Researcher: The target is a bacterial protein, Plasmid stabilization system.

Target sequence: MREISFSSSFKRSFKKRIKGNVDLEAKFWQKVERFTADPFDQSLKTHKLSGKLDELWSFSVDYDARVLFYFTDEGNAVFVDIGSHDEVY

Starting nanobody, numbered sequentially along the chain: EVQLVESGGGVVQPGGSLRLSCAASGFSLSNYFMYWYRQAAGIERELIASITPFDTTNYVDSVKGRFTISRDNSENTMYLQMNSLRAEDTGLYYCATSSIGRISEASVWGQGTLVTVSS

Modelled complex:
Amino acid sequence: MREISFSSSFKRSFKKRIKGNVDLEAKFWQKVERFTADPFDQSLKTHKLSGKLDELWSFSVDYDARVLFYFTDEGNAVFVDIGSHDEVY
Amino acid sequence: EVQLVESGGGVVQPGGSLRLSCAASGFSLSNYFMYWYRQAAGIERELIASITPFDTTNYVDSVKGRFTISRDNSENTMYLQMNSLRAEDTGLYYCATSSIGRISEASVWGQGTLVTVSS
């Protein structure tokens, strides 16, 4: 089973941008369950970033929110940012 | 070894207060879902409170406004503050945790601490 960790920066972004939005928070946890089963599930629209973010990946929570993350050498994932396109890119 | 140990249970009069503690060892609770369950005699264990890694809390209606779940990551301990206790709150109280990848599946349980509310 793939493990997920949340960085300090992710927790700050989540609390600032997501927490308190009941529907979006619920969607986040639904997507996290899908992510743990298969990070490349089509509903996540996962893709690798390029340029200055070329070591990071992104998946979609909904139209207005994405998660940035990377894989560890062990194949686990570390979530580092969450927010809208303009907030995370 | 991963363990959860509850404490703080006891006998209290109706309207009284208790604070339960759940000390975690063998892991850091900061990235886990944490839960409080209770079990009254002859009834299935029921979830009463939960807290996410981002401190979002949820409660069943019967305890809302009276019970508060919290945690102190520096002490690796979760708490349940129980106020305005009623006879129906009597039971064994368990803390539990699940990993982020298994959100719906509690994987570690404490032994329970007894709370008795009697007049």

Modeller: All structures here are computer models, and their binding effects are predicted, not measured.

Researcher: Does serine in place of the binder's Phe54 make it bind better?

Modeller: No, predicted binding is far worse. In the parent, our best design so far, this CDR2 residue nestles among the target's Phe6, Phe10, Lys11, Phe14, Phe28 and Trp29, and its backbone hydrogen-bonds to target Lys19. The serine variant cannot be placed reliably. A small polar side chain probably leaves that aromatic pocket unfilled.

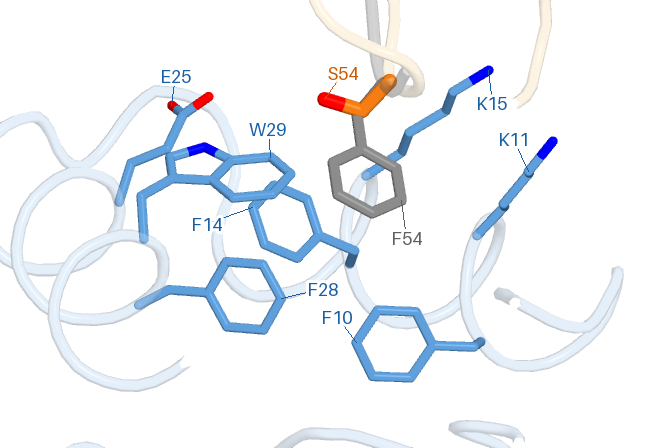
Serine (orange) in place of binder Phe54 (gray), overlaid on the parent's pose, with target residues including Phe10, Phe14, Phe28 and Trp29 in blue. In every panel, a dashed line is a polar contact in that particular model; the text goes by what most predictions agree on, which may be fewer bonds.

Researcher: Should the variant with methionine in place of Ile103 bind worse than the parent?

Modeller: No, it is predicted to bind about the same, so the parent stays. In CDR3, isoleucine rests against the target's Trp29 and Glu33. Methionine keeps only Trp29, and binder Asn31 loses its hydrogen bond to target Lys11. Covering Trp29 may matter more than either lost contact.

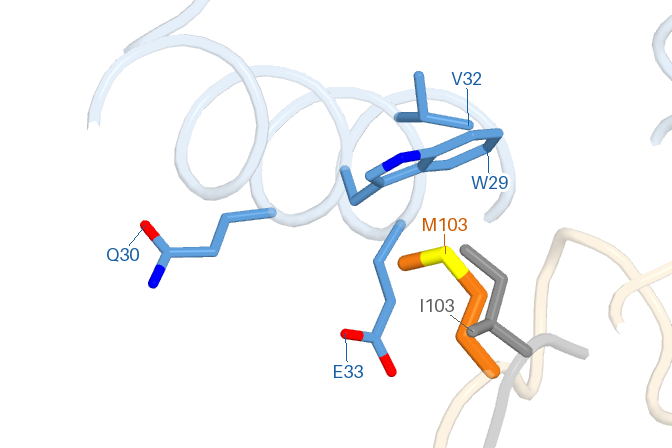
Methionine in place of binder Ile103, beside target Trp29 and Glu33.

Researcher: If we put glycine in place of Asp55, should the binder improve?

Modeller: Yes, improvement is expected, and this becomes the parent. Aspartate makes a salt bridge with target Lys15 and a backbone hydrogen bond to target Lys19, whereas glycine only grazes Lys19. However, binder Asn31 switches its hydrogen bond from target Lys11 to the backbone of target Ile4, and binder Thr52 and Ile100 gain contact with target Trp29. Glycine's flexibility may let CDR2 settle more snugly.

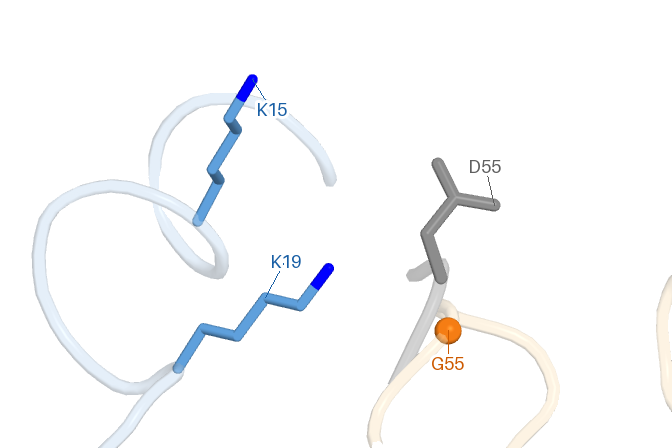
Glycine in place of binder Asp55, with target Lys15 and Lys19.

Researcher: Should tryptophan in place of Pro53, with glutamate in place of Thr56, go into affinity maturation?

Modeller: No, the pair is predicted to undermine binding badly. The parent's proline lies against target Trp29, and its threonine touches and hydrogen-bonds to target Glu25. The variant has no dependable bound arrangement. Tryptophan could crowd the interface and glutamate could repel Glu25, but this variant cannot separate them.

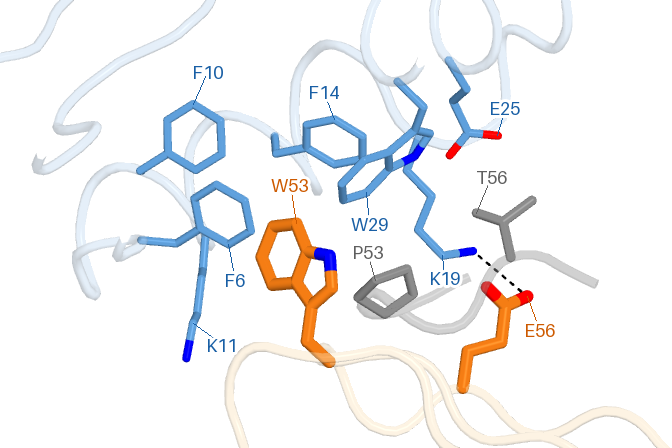
Tryptophan and glutamate in place of binder Pro53 and Thr56, with target Phe6, Phe14, Glu25 and Trp29.

Researcher: Does glycine in place of Thr52, plus methionine in place of Phe54, help the binder?

Modeller: No, computed binding falls sharply, and how the variant would dock is uncertain. Glycine removes the side chain that meets target Trp29, while methionine swaps a rigid ring for a flexible chain in the aromatic pocket. Either could be responsible.

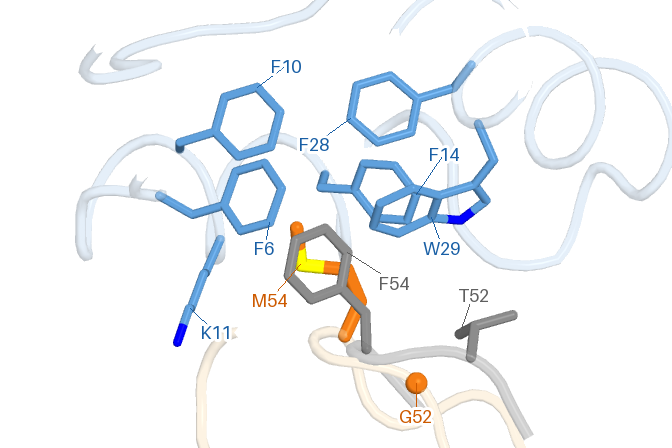
Glycine and methionine in place of binder Thr52 and Phe54, with target Phe6, Phe14, Phe28 and Trp29.

Researcher: Would a binder with tyrosine in place of Ile103 fall behind the parent?

Modeller: No, it is modelled as about equal, and isoleucine stays. Tyrosine keeps the contacts with target Trp29 and Glu33, including the backbone hydrogen bond to Glu33, and also reaches target Gln30. There seems to be room for a ring along this helix, but little reward.

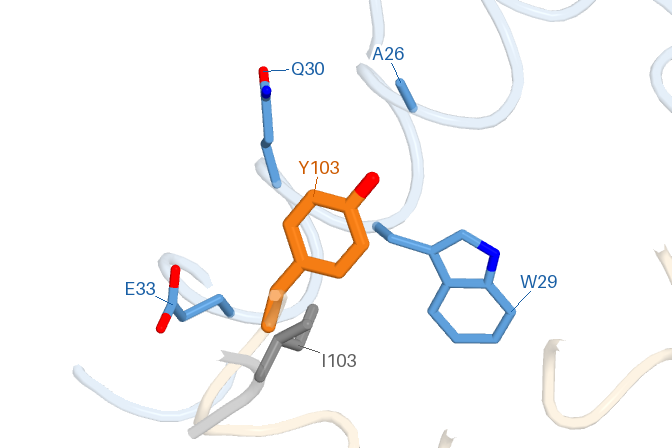
Tyrosine in place of binder Ile103, beside target Trp29, Gln30 and Glu33.

Researcher: With serine in place of both Asn31 and Gly101, should we expect a better binder?

Modeller: No, expect a decline. In CDR1, Ser31 loses asparagine's hydrogen bond to the backbone of target Ile4 and finds no lasting partner. Binder Gly101 only skims target Met1, Glu33 and Thr36, while Ser101 settles against Met1 and Thr36. The lost bond may outweigh that added packing.

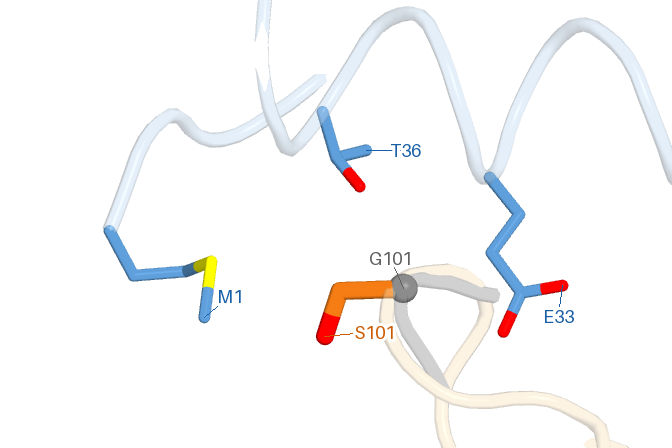
Serine in place of binder Gly101, with target Met1, Glu33 and Thr36.

Researcher: Do aspartate in place of Ser30 and leucine in place of Phe54 belong in affinity maturation?

Modeller: Yes, together they greatly boost predicted binding, and both carry forward. Binder Ser30 has no stable contact, and aspartate just brushes target Phe6. Leucine keeps the target's Phe6, Phe14, Phe28 and Trp29, giving up Phe10, Lys11 and the backbone bond to Lys19. Binder Ile100 also trades target Phe6 for Thr36. Branched, hydrophobic leucine may fit the pocket more comfortably, but the contacts don't explain so large a gain, and neither mutation is tested alone.

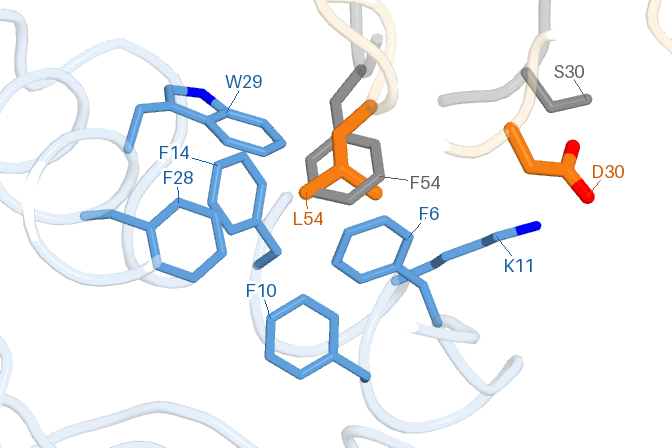
Aspartate and leucine in place of binder Ser30 and Phe54, with target Phe6, Phe14, Phe28 and Trp29.

Researcher: Does the binder do better with valine in place of Ile100 and leucine in place of Ile103?

Modeller: No, it is predicted to bind much worse. Ile100 spans the target's Ile4, Trp29, Val32 and Thr36, whereas the shorter valine reaches only Trp29 and Val32. Leucine preserves the contacts of position 103 and adds target Gln30. That suggests lost reach at position 100 is the problem, without proving it.

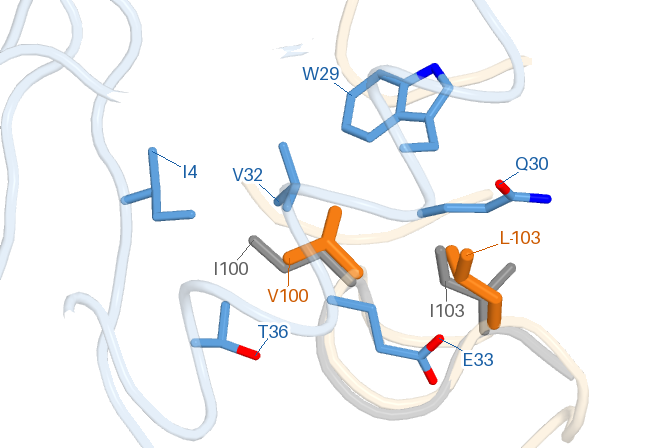
Valine and leucine in place of binder Ile100 and Ile103, with target Ile4, Trp29, Val32, Glu33 and Thr36.

Researcher: Should isoleucine in place of Thr52, with histidine in place of Arg102, leave the binder worse than the parent?

Modeller: Yes, far worse in the prediction, with no trustworthy placement on the target. Threonine sits against target Trp29, while arginine hardly meets target Glu33. Isoleucine might be too bulky, or losing arginine's positive charge near the glutamate might hurt.

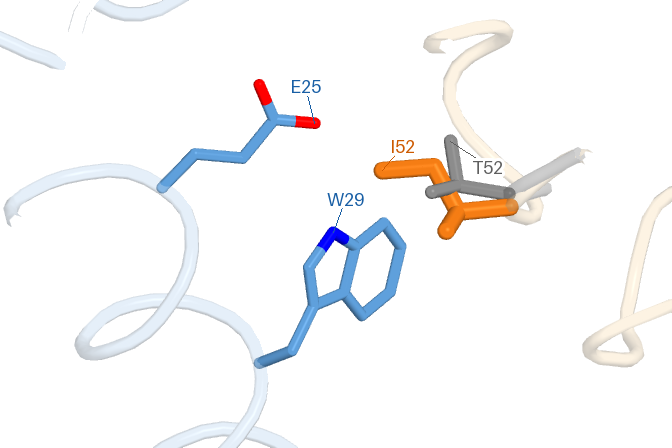
Isoleucine in place of binder Thr52, overlaid on the parent's pose, with target Glu25 and Trp29.

Researcher: If we introduce serine in place of Gly101 and isoleucine in place of Ala106, should the binder improve?

Modeller: Yes, better binding is expected, and both join the parent. Serine rests on target Met1, which glycine only skims. Binder position 106 makes no consistent target contact either way, so any effect there is presumably indirect. Since the same serine accompanies a decline when binder Asn31 is replaced, its partner mutation seems to matter.

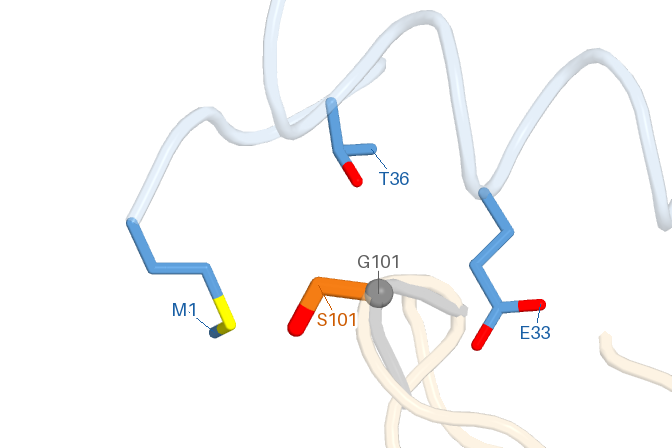
Serine in place of binder Gly101, near target Met1, Glu33 and Thr36.

Researcher: Should we take glutamate in place of Thr56 and tryptophan in place of Ile100 into affinity maturation?

Modeller: No, modelled binding suffers heavily. Glutamate touches target Phe14 and hydrogen-bonds to target Trp29, but replaces threonine's hydrogen bond to target Glu25 with a close approach of negative charges. Tryptophan gains target Phe6 and loses Thr36, which binder Ser101 picks up. Binder Asn31 also loses its bond to target Ile4. Repulsion and crowding could both contribute.

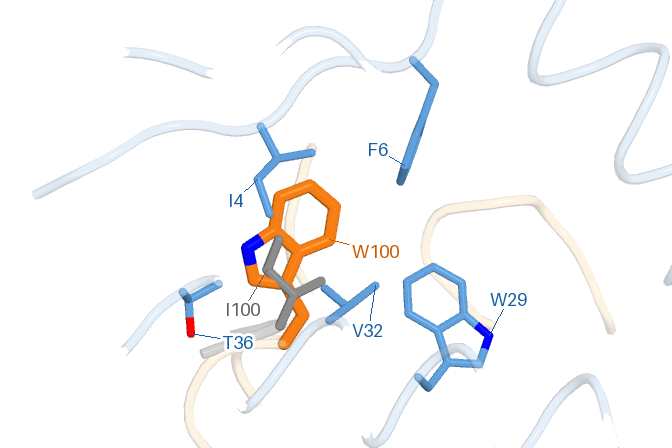
Tryptophan in place of binder Ile100, with target Ile4, Phe6, Trp29, Val32 and Thr36.

Researcher: Does tyrosine in place of Asn31, with asparagine in place of Ile103, strengthen the binder's hold?

Modeller: No, predicted binding is much weaker. Tyrosine lies against target Ser5 and Phe6 but gives up the hydrogen bond to the Ile4 backbone. Asparagine bonds to the backbone of target Trp29, yet loses isoleucine's packing against Trp29 and Glu33 and its backbone bond to Glu33. The new contacts seem poor substitutes.

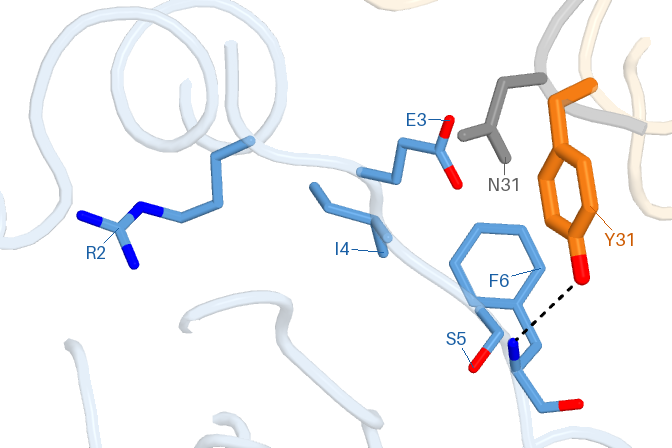
Tyrosine in place of binder Asn31, beside target Ile4, Ser5 and Phe6.

Researcher: Would tryptophan in place of Pro53, on its own, make the binder worse than the parent?

Modeller: Yes, it is predicted to be far worse. Proline fits against target Trp29, while the variant finds no convincing way to dock. This time the mutation is isolated, suggesting that the position needs proline's compact shape, its restraint on the loop, or both.

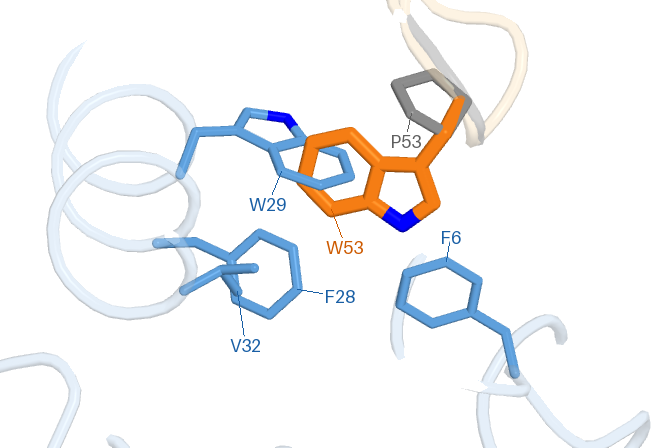
Tryptophan in place of binder Pro53, overlaid on the parent's pose, with target Phe6, Phe28, Trp29 and Val32.

Researcher: Should we expect a gain from asparagine in place of the binder's Tyr32?

Modeller: No, expect no meaningful change, so tyrosine stays. Neither residue holds a contact with the target at this CDR1 position, which probably explains the tolerance.

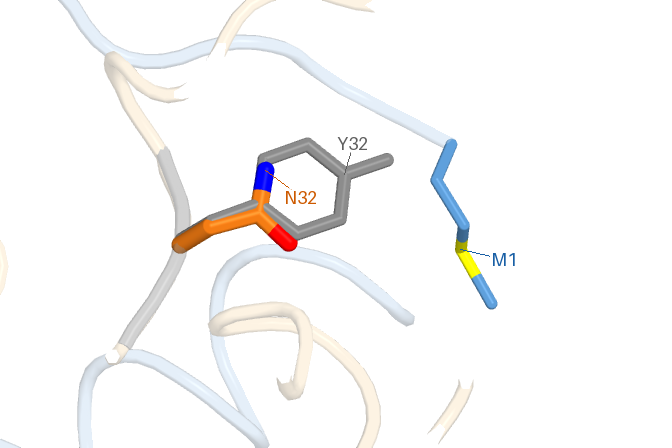
Asparagine in place of binder Tyr32, with target Met1.

Researcher: Should tyrosine in place of Phe33 and phenylalanine in place of Ile100 enter affinity maturation?

Modeller: No, computed binding drops steeply. Either ring at binder position 33 meets target Trp29. Phenylalanine at 100, like tryptophan, trades target Thr36 for Phe6. Binder Leu54 gains target Phe10, and binder Thr56 gains packing and a hydrogen bond with target Trp29. However, binder Asn31 loses its bond to target Ile4, and binder Ile103 loses its Trp29 contact and backbone bond to target Glu33. Extra bulk may shift the loops, though neither mutation is isolated.

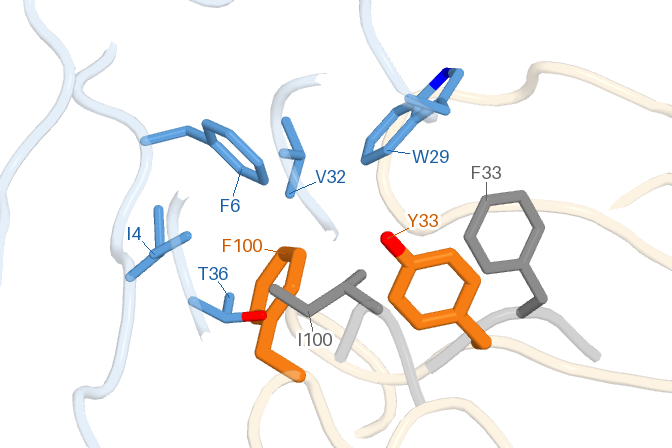
Tyrosine and phenylalanine in place of binder Phe33 and Ile100, with target Ile4, Phe6, Trp29 and Thr36.

Researcher: Which design is best overall?

Modeller: The one with aspartate in place of Ser30, leucine in place of Phe54, glycine in place of Asp55, serine in place of Gly101 and isoleucine in place of Ala106. It is predicted to bind far better than the start, with a confidently modelled interface.

Final sequence: EVQLVESGGGVVQPGGSLRLSCAASGFSLDNYFMYWYRQAAGIERELIASITPLGTTNYVDSVKGRFTISRDNSENTMYLQMNSLRAEDTGLYYCATSSISRISEISVWGQGTLVTVSS

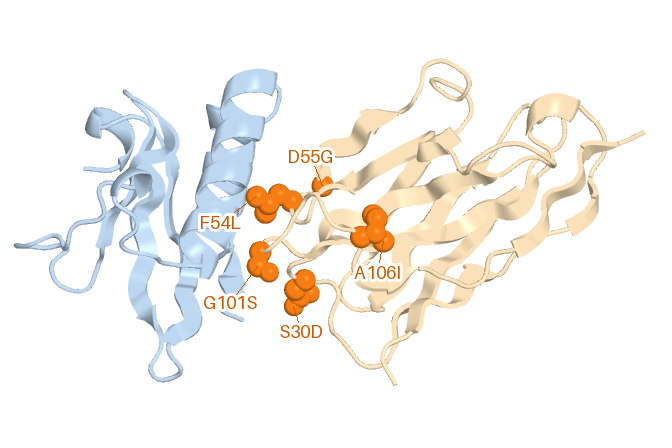
The final complex, with the target pale blue, the binder pale orange and side chains that differ from the start as orange spheres.

Researcher: What does this target want from a binder?

Modeller: The predictions favor close, largely hydrophobic packing around target Trp29, supplied by binder Phe33, Thr52, Pro53, Leu54, Ile100 and Ile103. In the binder, they favor leucine at 54 for the aromatic pocket, flanked by compact proline and flexible glycine, and isoleucine at 100 to span target Ile4 and Thr36. Position 103 also accepts methionine or tyrosine. Polar side chains suit binder positions 31 and 56, where asparagine bonds to the target's Ile4 backbone and threonine to its Glu25.

They argue against serine at 54 and tryptophan at 53. Less certainly, since the evidence comes from paired mutations, avoid shrinking or enlarging Ile100, replacing Asn31 or Thr52, putting a small polar residue at 103, or setting a negative charge beside target Glu25.